# Substitutions in a minibinder against an LprI family protein

The target is a lysozyme inhibitor LprI family protein from the Rhizobium/Agrobacterium group.

Target sequence: MKRALPAAAGFVLLGFSLPTGAAAQQPVFNCDNPEQQQAMNYCAGVAYGRADRELNRVYRQAMAWAREQDADWQDTDEGKVGAVTALKKAQRGWIDYRDGQCDAYGFQARGGSMEPQLVADCMTDLTKKRTEELHALFEDKGR

Starting minibinder sequence: SPTERLIALLSELRDVPEEEVEAAFERFVAEMRAAGFEVTPETAALLRSMFQIEFGREIQRRLADQ

Computed backbone of the complex, before any changes:
């Protein structure tokens, strides 16, 4: 089965170093004002990591909400699709969409050093948007 | 080859607990050094960023499959 190569995999020919973290932050690049393509690629990955962690947090909250909906309706929902099943289906479809869309978007820079930045920027934007969609499922259901 | 080793590591991401991802990357870098490759801070940072992107793809799939 063929796996798509990550955009940066072709650059592994260079040497490497291993940071041993005593500090909470060990940035090699400054993300306040990146001026080099390597810095832009790195900083785009950092931004994606941040967006991904927030989505993970919100998805767990949305799943907790979905389980509460299913518990509330368990007596009347025989044979019907529940909230947990629907949310899982939606998220699985969204993951496939995100990955395909952002790989396609990165092709605008295929063969150049900017491709990783485009992929990561796309992933970040879609992930933030998905996080907002998930919040909308339960945020206005407060009291 | 370093590319093949990186691809192999990325293929194993589905089995790596989230809290162990940084250590898995550190082991990869150590393996590259043992094989005689130079690892500059810039190269390591770029590879770490790519590794974190690919892990992020896997963690969302794990969560959706629960």
């Amino acid at each position: 089965m063929k796996r798509a190569l990550p955009a940066a995999a072709g650059f592994v020919l260079l040497g490497f170093s291993l940071p041993t973290g005593a500090a909470a932050q060990q940035p090699v690049f400054n993300c306040d004002n990146p001026e080099q393509q390597q810095a832009m690629n790195y900083c785009a990955g950092v931004a994606y990591g941040r967006a991904d962690r927030e989505l993970n947090r919100v998805y767990r909250q949305a799943m907790a909400w979905a389980r509460e909906q299913d518990a509330d309706w368990q007596d009347t929902d025989e044979g019907k699709v529940g909230a947990v099943t629907a949310l899982k289906k939606a998220q699985r479809g969204w993951i496939d969409y995100r990955d395909g869309q952002c790989d396609a978007y990165g092709f605008q820079a295929r063969g150049g050093s900017m491709e990783p930045q485009l992929v990561a920027d796309c992933m970040t934007d879609l992930t933030k948007k998905r996080t907002e969609e998930l919040h909308a499922l339960f945020e206005d259901k407060g009291r | 080859s370093p590319t093949e080793r990186l691809i192999a590591l990325l293929s194993e991401l589905r089995d790596v607990p989230e809290e162990e991802v940084e250590a898995a990357f550190e082991r990869f870098v150590a393996e590259m050094r043992a094989a005689g490759f130079e690892v500059t801070p810039e190269t390591a940072a770029l590879l770490r960023s790519m590794f974190q992107i690919e892990f992020g793809r896997e963690i969302q799939r794990r969560l959706a499959d629960q």

Every structure and outcome here is a computed prediction, and none is a laboratory measurement.

## Gln60→Arg

The starting design is the first baseline. It has no reliably modelled binding position, so its Gln60, in helix 3, has no assignable partner. Substituting arginine is predicted to be damaging. The variant adds a positive charge but is just as hard to place, leaving the cause unknown.

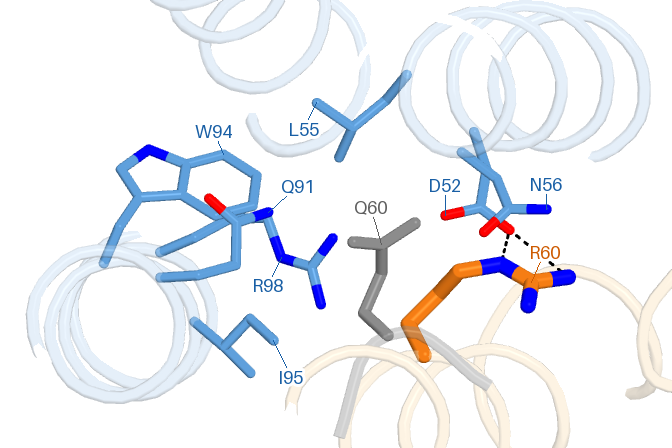
Gln60→Arg with target Asp52, Gln91 and Ile95; close-ups show the old side chain gray, the new one orange and target residues blue. Throughout, dashed lines are the polar contacts of just the one model drawn; only those that persist from model to model count as bonds in the text.

## Gln52→Phe and Gln60→Ile

Two polar side chains in binder helix 3, neither with known contacts, become hydrophobic. The pair is expected to reduce affinity. No dependable interface emerges to explain why.

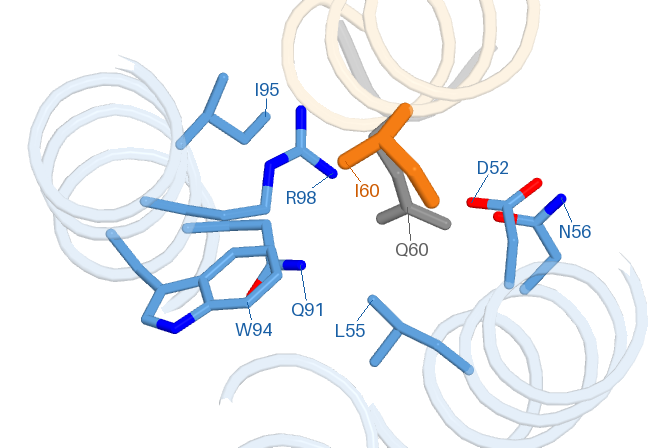
Gln60→Ile with target Leu55, Trp94 and Ile95.

## Thr43→Met and Leu63→Ile

Also in helix 3, one substitution lengthens a side chain and the other moves a branch closer to the backbone. The variant is predicted to destabilize the complex. Its placement remains uncertain, and neither change can be singled out.

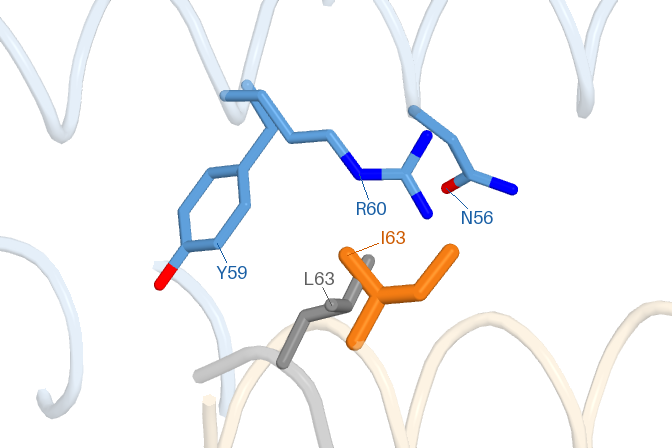
Leu63→Ile with target Asn56, Tyr59 and Arg60.

## Arg48→Ser and Arg57→Tyr

Here helix 3 gives up two positive charges whose partners are undefined. The result is predicted to be damaging, with no reliable contacts to show whether charge is the reason.

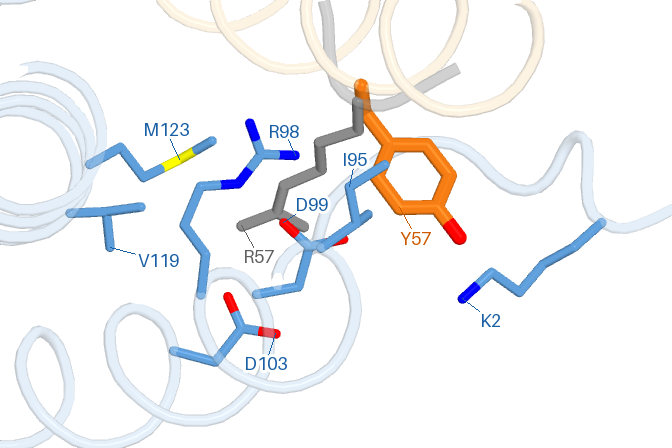
Arg57→Tyr with target Arg98, Asp99 and Asp103.

## Glu26→Arg

This substitution reverses a charge in binder helix 2. Affinity is expected to fall, although neither residue can be located against the target with confidence.

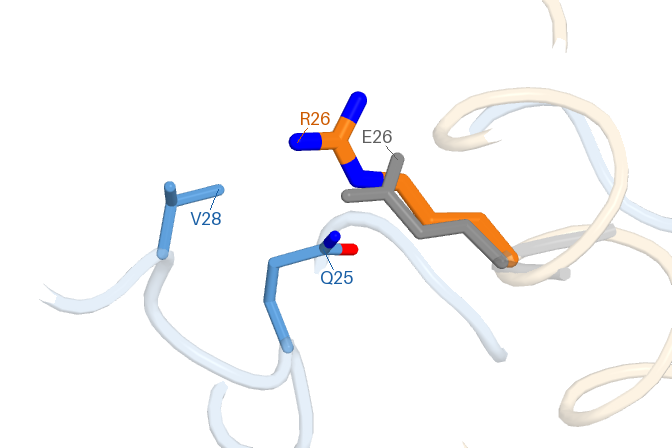
Glu26→Arg with target Gln25 and Val28, the old binder superimposed on the new pose.

## Glu38→Lys and Arg57→Val

A charge reversal in a binder loop accompanies a short, branched residue in helix 3. Together they are predicted to destabilize the complex. Valine generally suits helices poorly, but the unresolved interface offers no specific explanation.

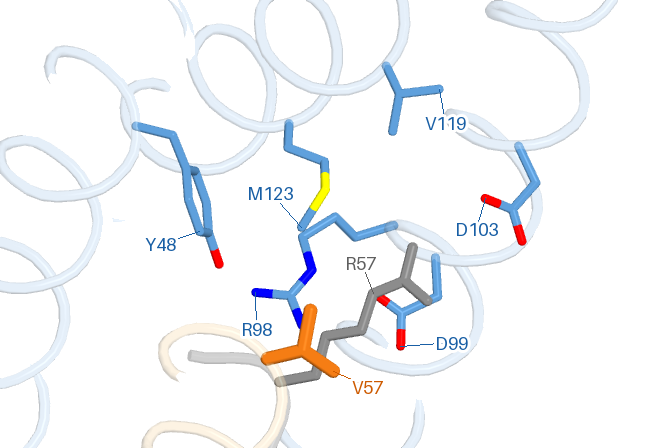
Arg57→Val with target Asp99, Asp103 and Met123.

## Glu54→Asn

An acidic residue in helix 3, with no established partner, becomes a shorter, neutral amide. This is predicted to be damaging, for reasons the uncertain structure does not reveal.

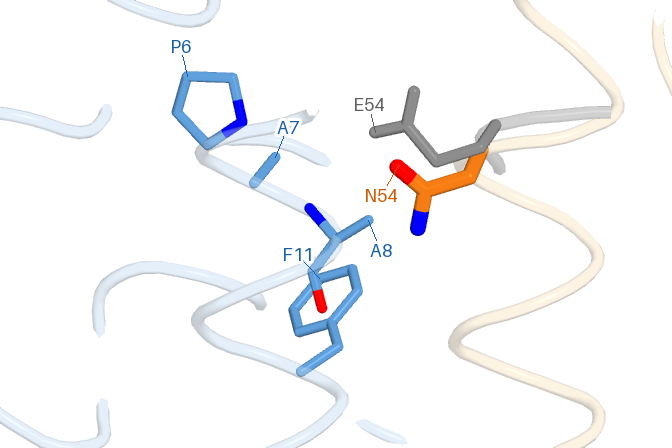
Glu54→Asn with target Pro6, Ala7 and Phe11.

## Ser11→Tyr and Met50→Ile

Helix 1 gains an aromatic ring, while a flexible methionine in helix 3 becomes a stiffer isoleucine. The combination is expected to reduce affinity. Contacts cannot be assigned before or after.

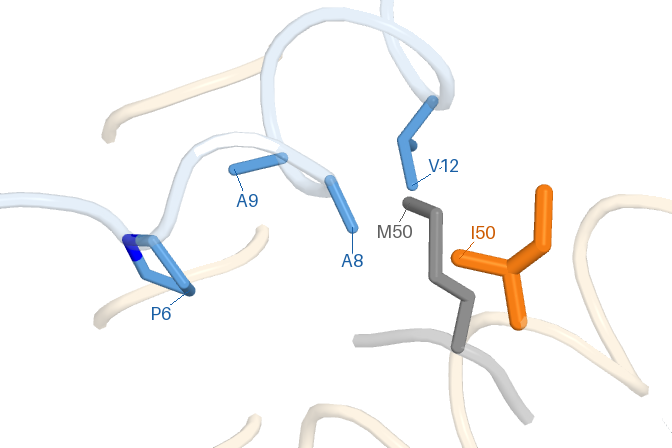
Met50→Ile with target Pro6, Ala9 and Val12.

## Val39→Ile and Glu54→Ala

The binder's loop valine grows by one carbon, and helix 3 loses a negative charge. These changes are predicted to destabilize the complex, whose arrangement stays in doubt.

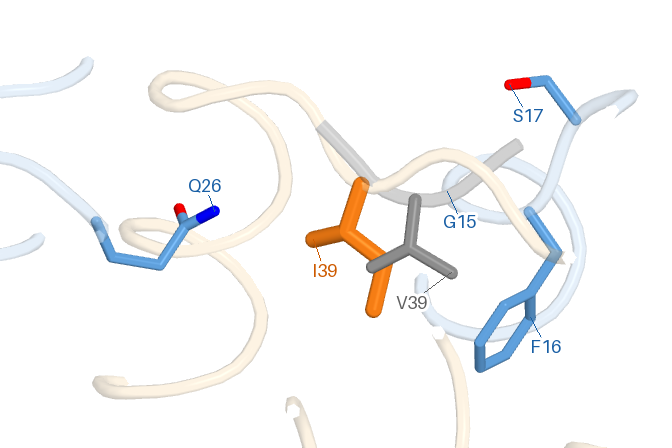
Val39→Ile with target Gly15, Phe16 and Gln26.

## Ile53→Tyr and Arg57→Leu

These positions lie one turn apart in helix 3, so an aromatic ring and a leucine arrive on the same face. The variant is predicted to be damaging. Again, there is no trustworthy interface to interpret.

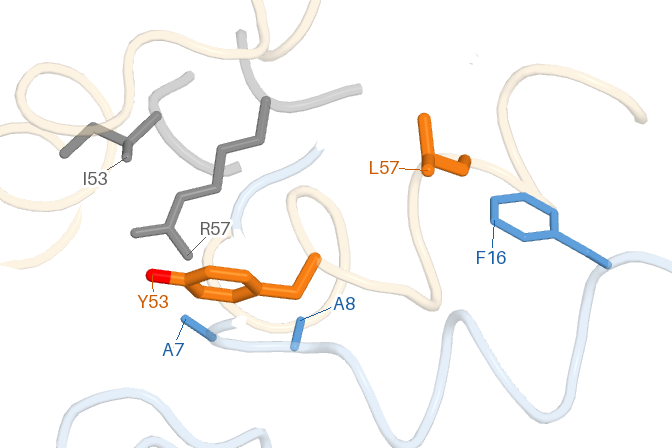
Ile53→Tyr and Arg57→Leu with target Ala7, Ala8 and Phe16, the old binder superimposed on the new pose.

## Ala45→Thr and Met50→Phe

Helix 3 receives a branched polar residue and an aromatic one, at positions with no defined partners. Lower affinity is expected. The binder still does not settle on the target, and the effects of the two substitutions cannot be separated.

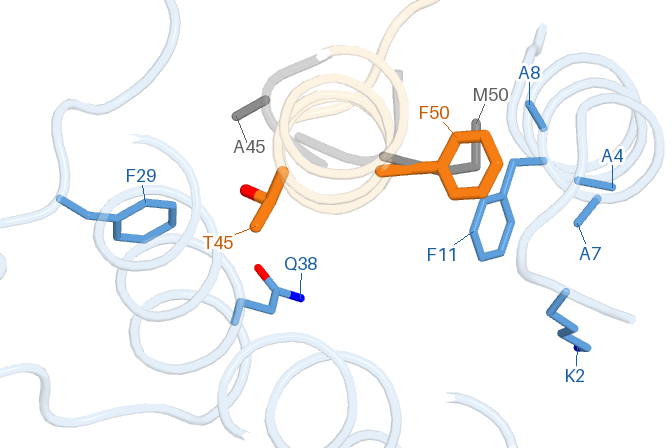
Ala45→Thr and Met50→Phe with target Ala7, Phe11 and Gln38.

## Leu47→Phe and Gln60→Trp

Both substitutions put aromatic rings in helix 3 of the starting design, where the old residues have no assignable contacts. The pair is predicted to stabilize the complex, and the variant becomes the baseline.

The binder now takes up a defined position. Its Trp60 lies against target Asp52, Leu55, Asn56, Tyr59, Gln91 and Ile95 and hydrogen-bonds to Asp52. Tryptophan plausibly suits this mixed surface because it combines a broad nonpolar face with a ring NH donor. Arginine and isoleucine, tried here earlier, lack that fused ring. Binder Phe47 makes no consistent target contact, but it arrives together with Trp60, so the gain belongs to the pair.

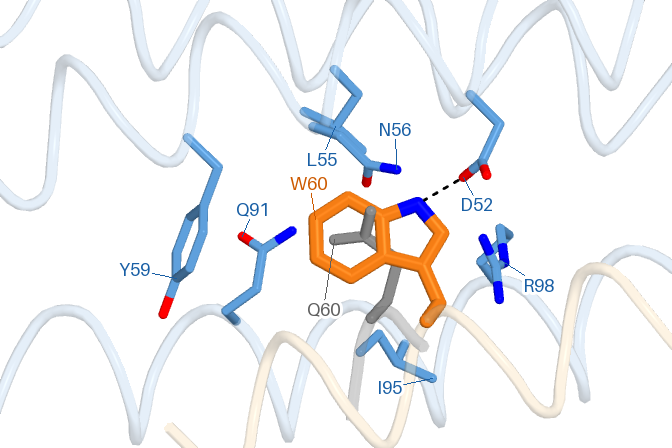
Gln60→Trp with target Asp52, Leu55, Asn56, Tyr59, Gln91 and Ile95.

## Leu13→Tyr and Arg57→Glu

In the new baseline, binder Leu13 in helix 1 rests on target Gly49. Binder Arg57 in helix 3 touches target Met123 and forms salt bridges with Asp99 and Asp103. Replacing them with tyrosine and glutamate is predicted to be severely damaging, and the baseline is kept.

The defined binding position disappears. Glutamate would bring a negative charge toward two aspartates, and tyrosine may be too bulky for the close approach to glycine. Either could be responsible. The earlier variants lacking Arg57 also fare worse, though their uncertain structures make them weak evidence.

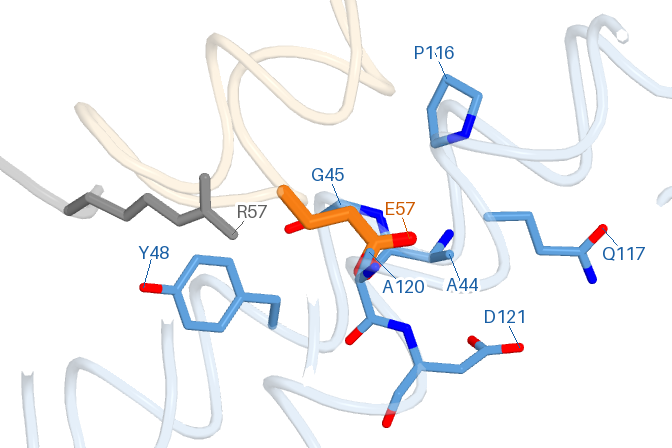
Arg57→Glu with target Tyr48, Pro116 and Asp121, the variant superimposed on the earlier design's pose.

## Met50→Phe

Binder Met50, in helix 3, only grazes target Pro116. Phenylalanine, this time introduced alone, is expected to enhance affinity greatly and is carried forward.

The ring lies against target Leu5, Glu115 and Pro116. Its broad, rigid face probably covers the proline and neighboring nonpolar atoms better than methionine does. The binder also shifts: its Leu13 reaches target Arg50, its Ser49 meets target Asn41, and its Gln52 hydrogen-bonds to the backbone of target Tyr42. Binder Phe37 loses touch with target Val12.

The same substitution appears in an earlier, unfavorable variant, alongside Ala45→Thr and without Phe47 or Trp60. Its value may therefore depend on the rest of the binder.

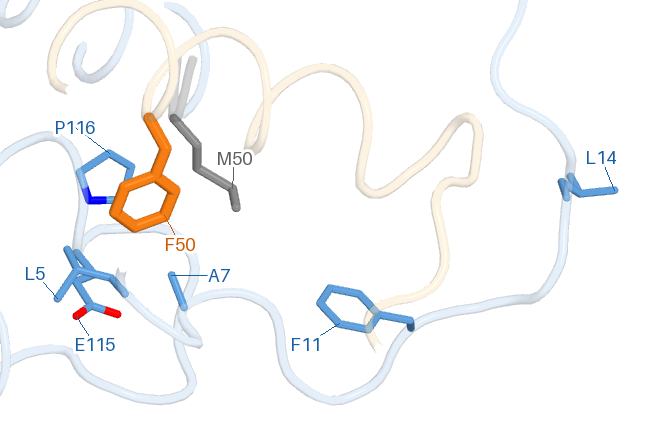
Met50→Phe with target Leu5, Glu115 and Pro116.

## Arg14→Phe

Binder Arg14, in helix 1, lies against target Asp52 and forms a salt bridge with it. Phenylalanine here is predicted to destabilize the complex sharply and is not retained.

The binder can no longer be placed reliably. A nonpolar ring cannot replace the charge pairing and may leave the carboxylate poorly compensated. Because this is a single substitution, it gives direct support for keeping arginine.

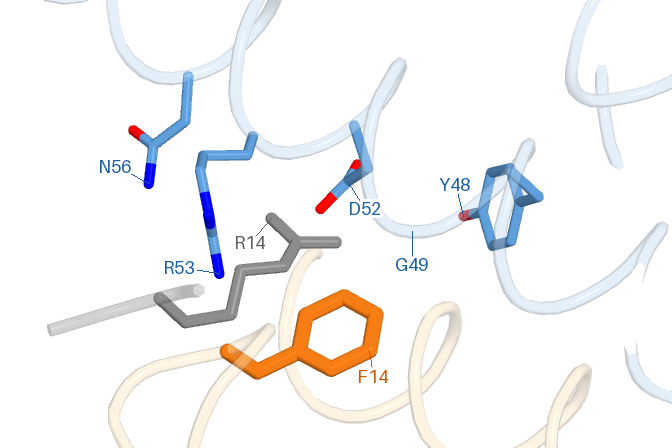
Arg14→Phe with target Tyr48, Asp52 and Arg53.

## Leu9→Met and Glu12→Val

Both positions are in binder helix 1, where Leu9 touches target Tyr42 and Glu12 has no lasting partner. Methionine and valine together are predicted to be advantageous, and this variant becomes the baseline.

Met9 keeps the contact with target Tyr42 and also reaches Val46, suggesting that a longer, flexible chain fits this hydrophobic patch. Val12 has no lasting partner either, so contacts do not explain any part it plays. The binder shifts, and its Ala64 loses a backbone hydrogen bond to target Arg92. Neither substitution is tested alone.

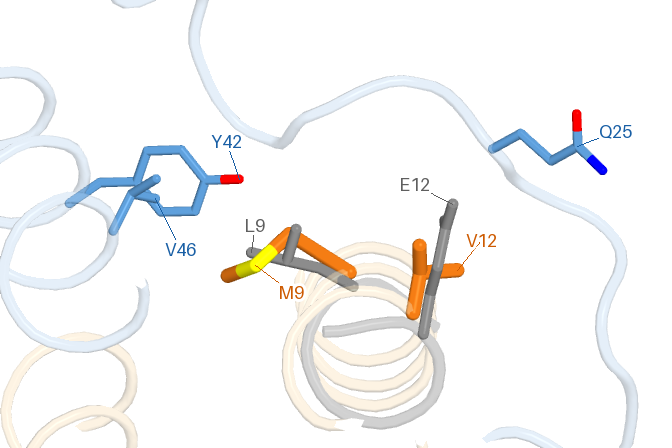
Leu9→Met and Glu12→Val with target Gln25, Tyr42 and Val46.

## Phe50→Met and Trp60→Gln

These substitutions restore two starting residues in helix 3. In the baseline, binder Phe50 covers target Glu115 and Pro116, while Trp60 hydrogen-bonds to target Asp52 and sits against Leu55, Asn56, Tyr59, Gln91 and Ile95. The double reversion is expected to reduce affinity drastically, so the baseline stands.

The variant has no dependable binding position, even with Met9, Val12 and Phe47 present. The two rings probably serve as anchors, although removing them together does not reveal the share of each.

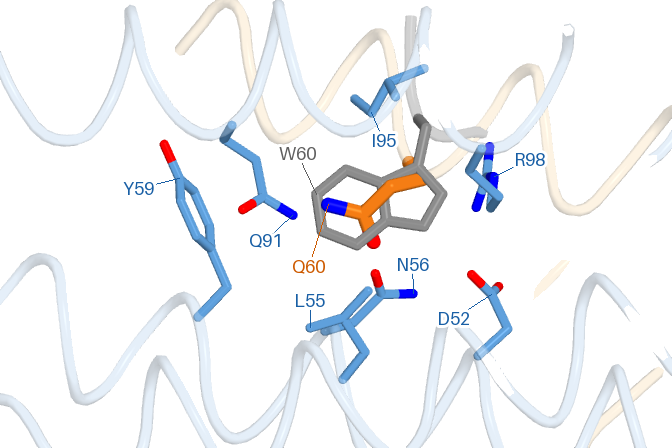
Trp60→Gln with target Asp52, Leu55, Tyr59 and Ile95.

## The resulting design

The best design carries Leu9→Met, Glu12→Val, Leu47→Phe, Met50→Phe and Gln60→Trp. Its interface is modelled with confidence, and its predicted binding is far stronger than that of the starting design.

Final sequence: SPTERLIAMLSVLRDVPEEEVEAAFERFVAEMRAAGFEVTPETAALFRSFFQIEFGREIWRRLADQ

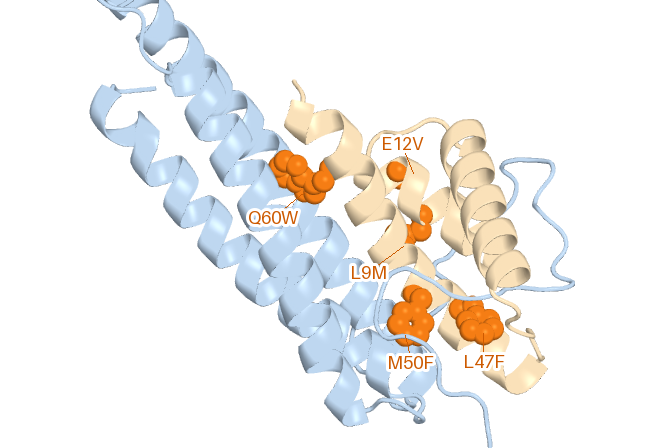
The whole final complex, with the target pale blue, the binder pale orange and side chains that differ from the start as orange spheres.

## What the predictions favor

The predictions favor two aromatic anchors on binder helix 3: phenylalanine at position 50, against target Glu115 and Pro116, and tryptophan at position 60, spanning target Leu55, Tyr59 and Ile95 while donating a hydrogen bond to Asp52. Phe50 has the support of a single substitution, whereas Trp60 is only tested in pairs.

They also favor positive charges opposite the target's aspartates, with binder Arg14 facing Asp52 and, on less direct evidence, Arg57 facing Asp99 and Asp103. On helix 1, a flexible hydrophobic residue at position 9 appears to suit target Tyr42 and Val46, and leucine at position 13 fits against target Gly49 and Arg50. Binder Phe28, Phe37, Val39 and Phe47 add nonpolar contacts with the target's N-terminal loop, though their individual worth is untested.

The changes to avoid are replacing Arg14 with a nonpolar ring, combining a bulky residue at 13 with an acid at 57, and giving up both aromatic anchors.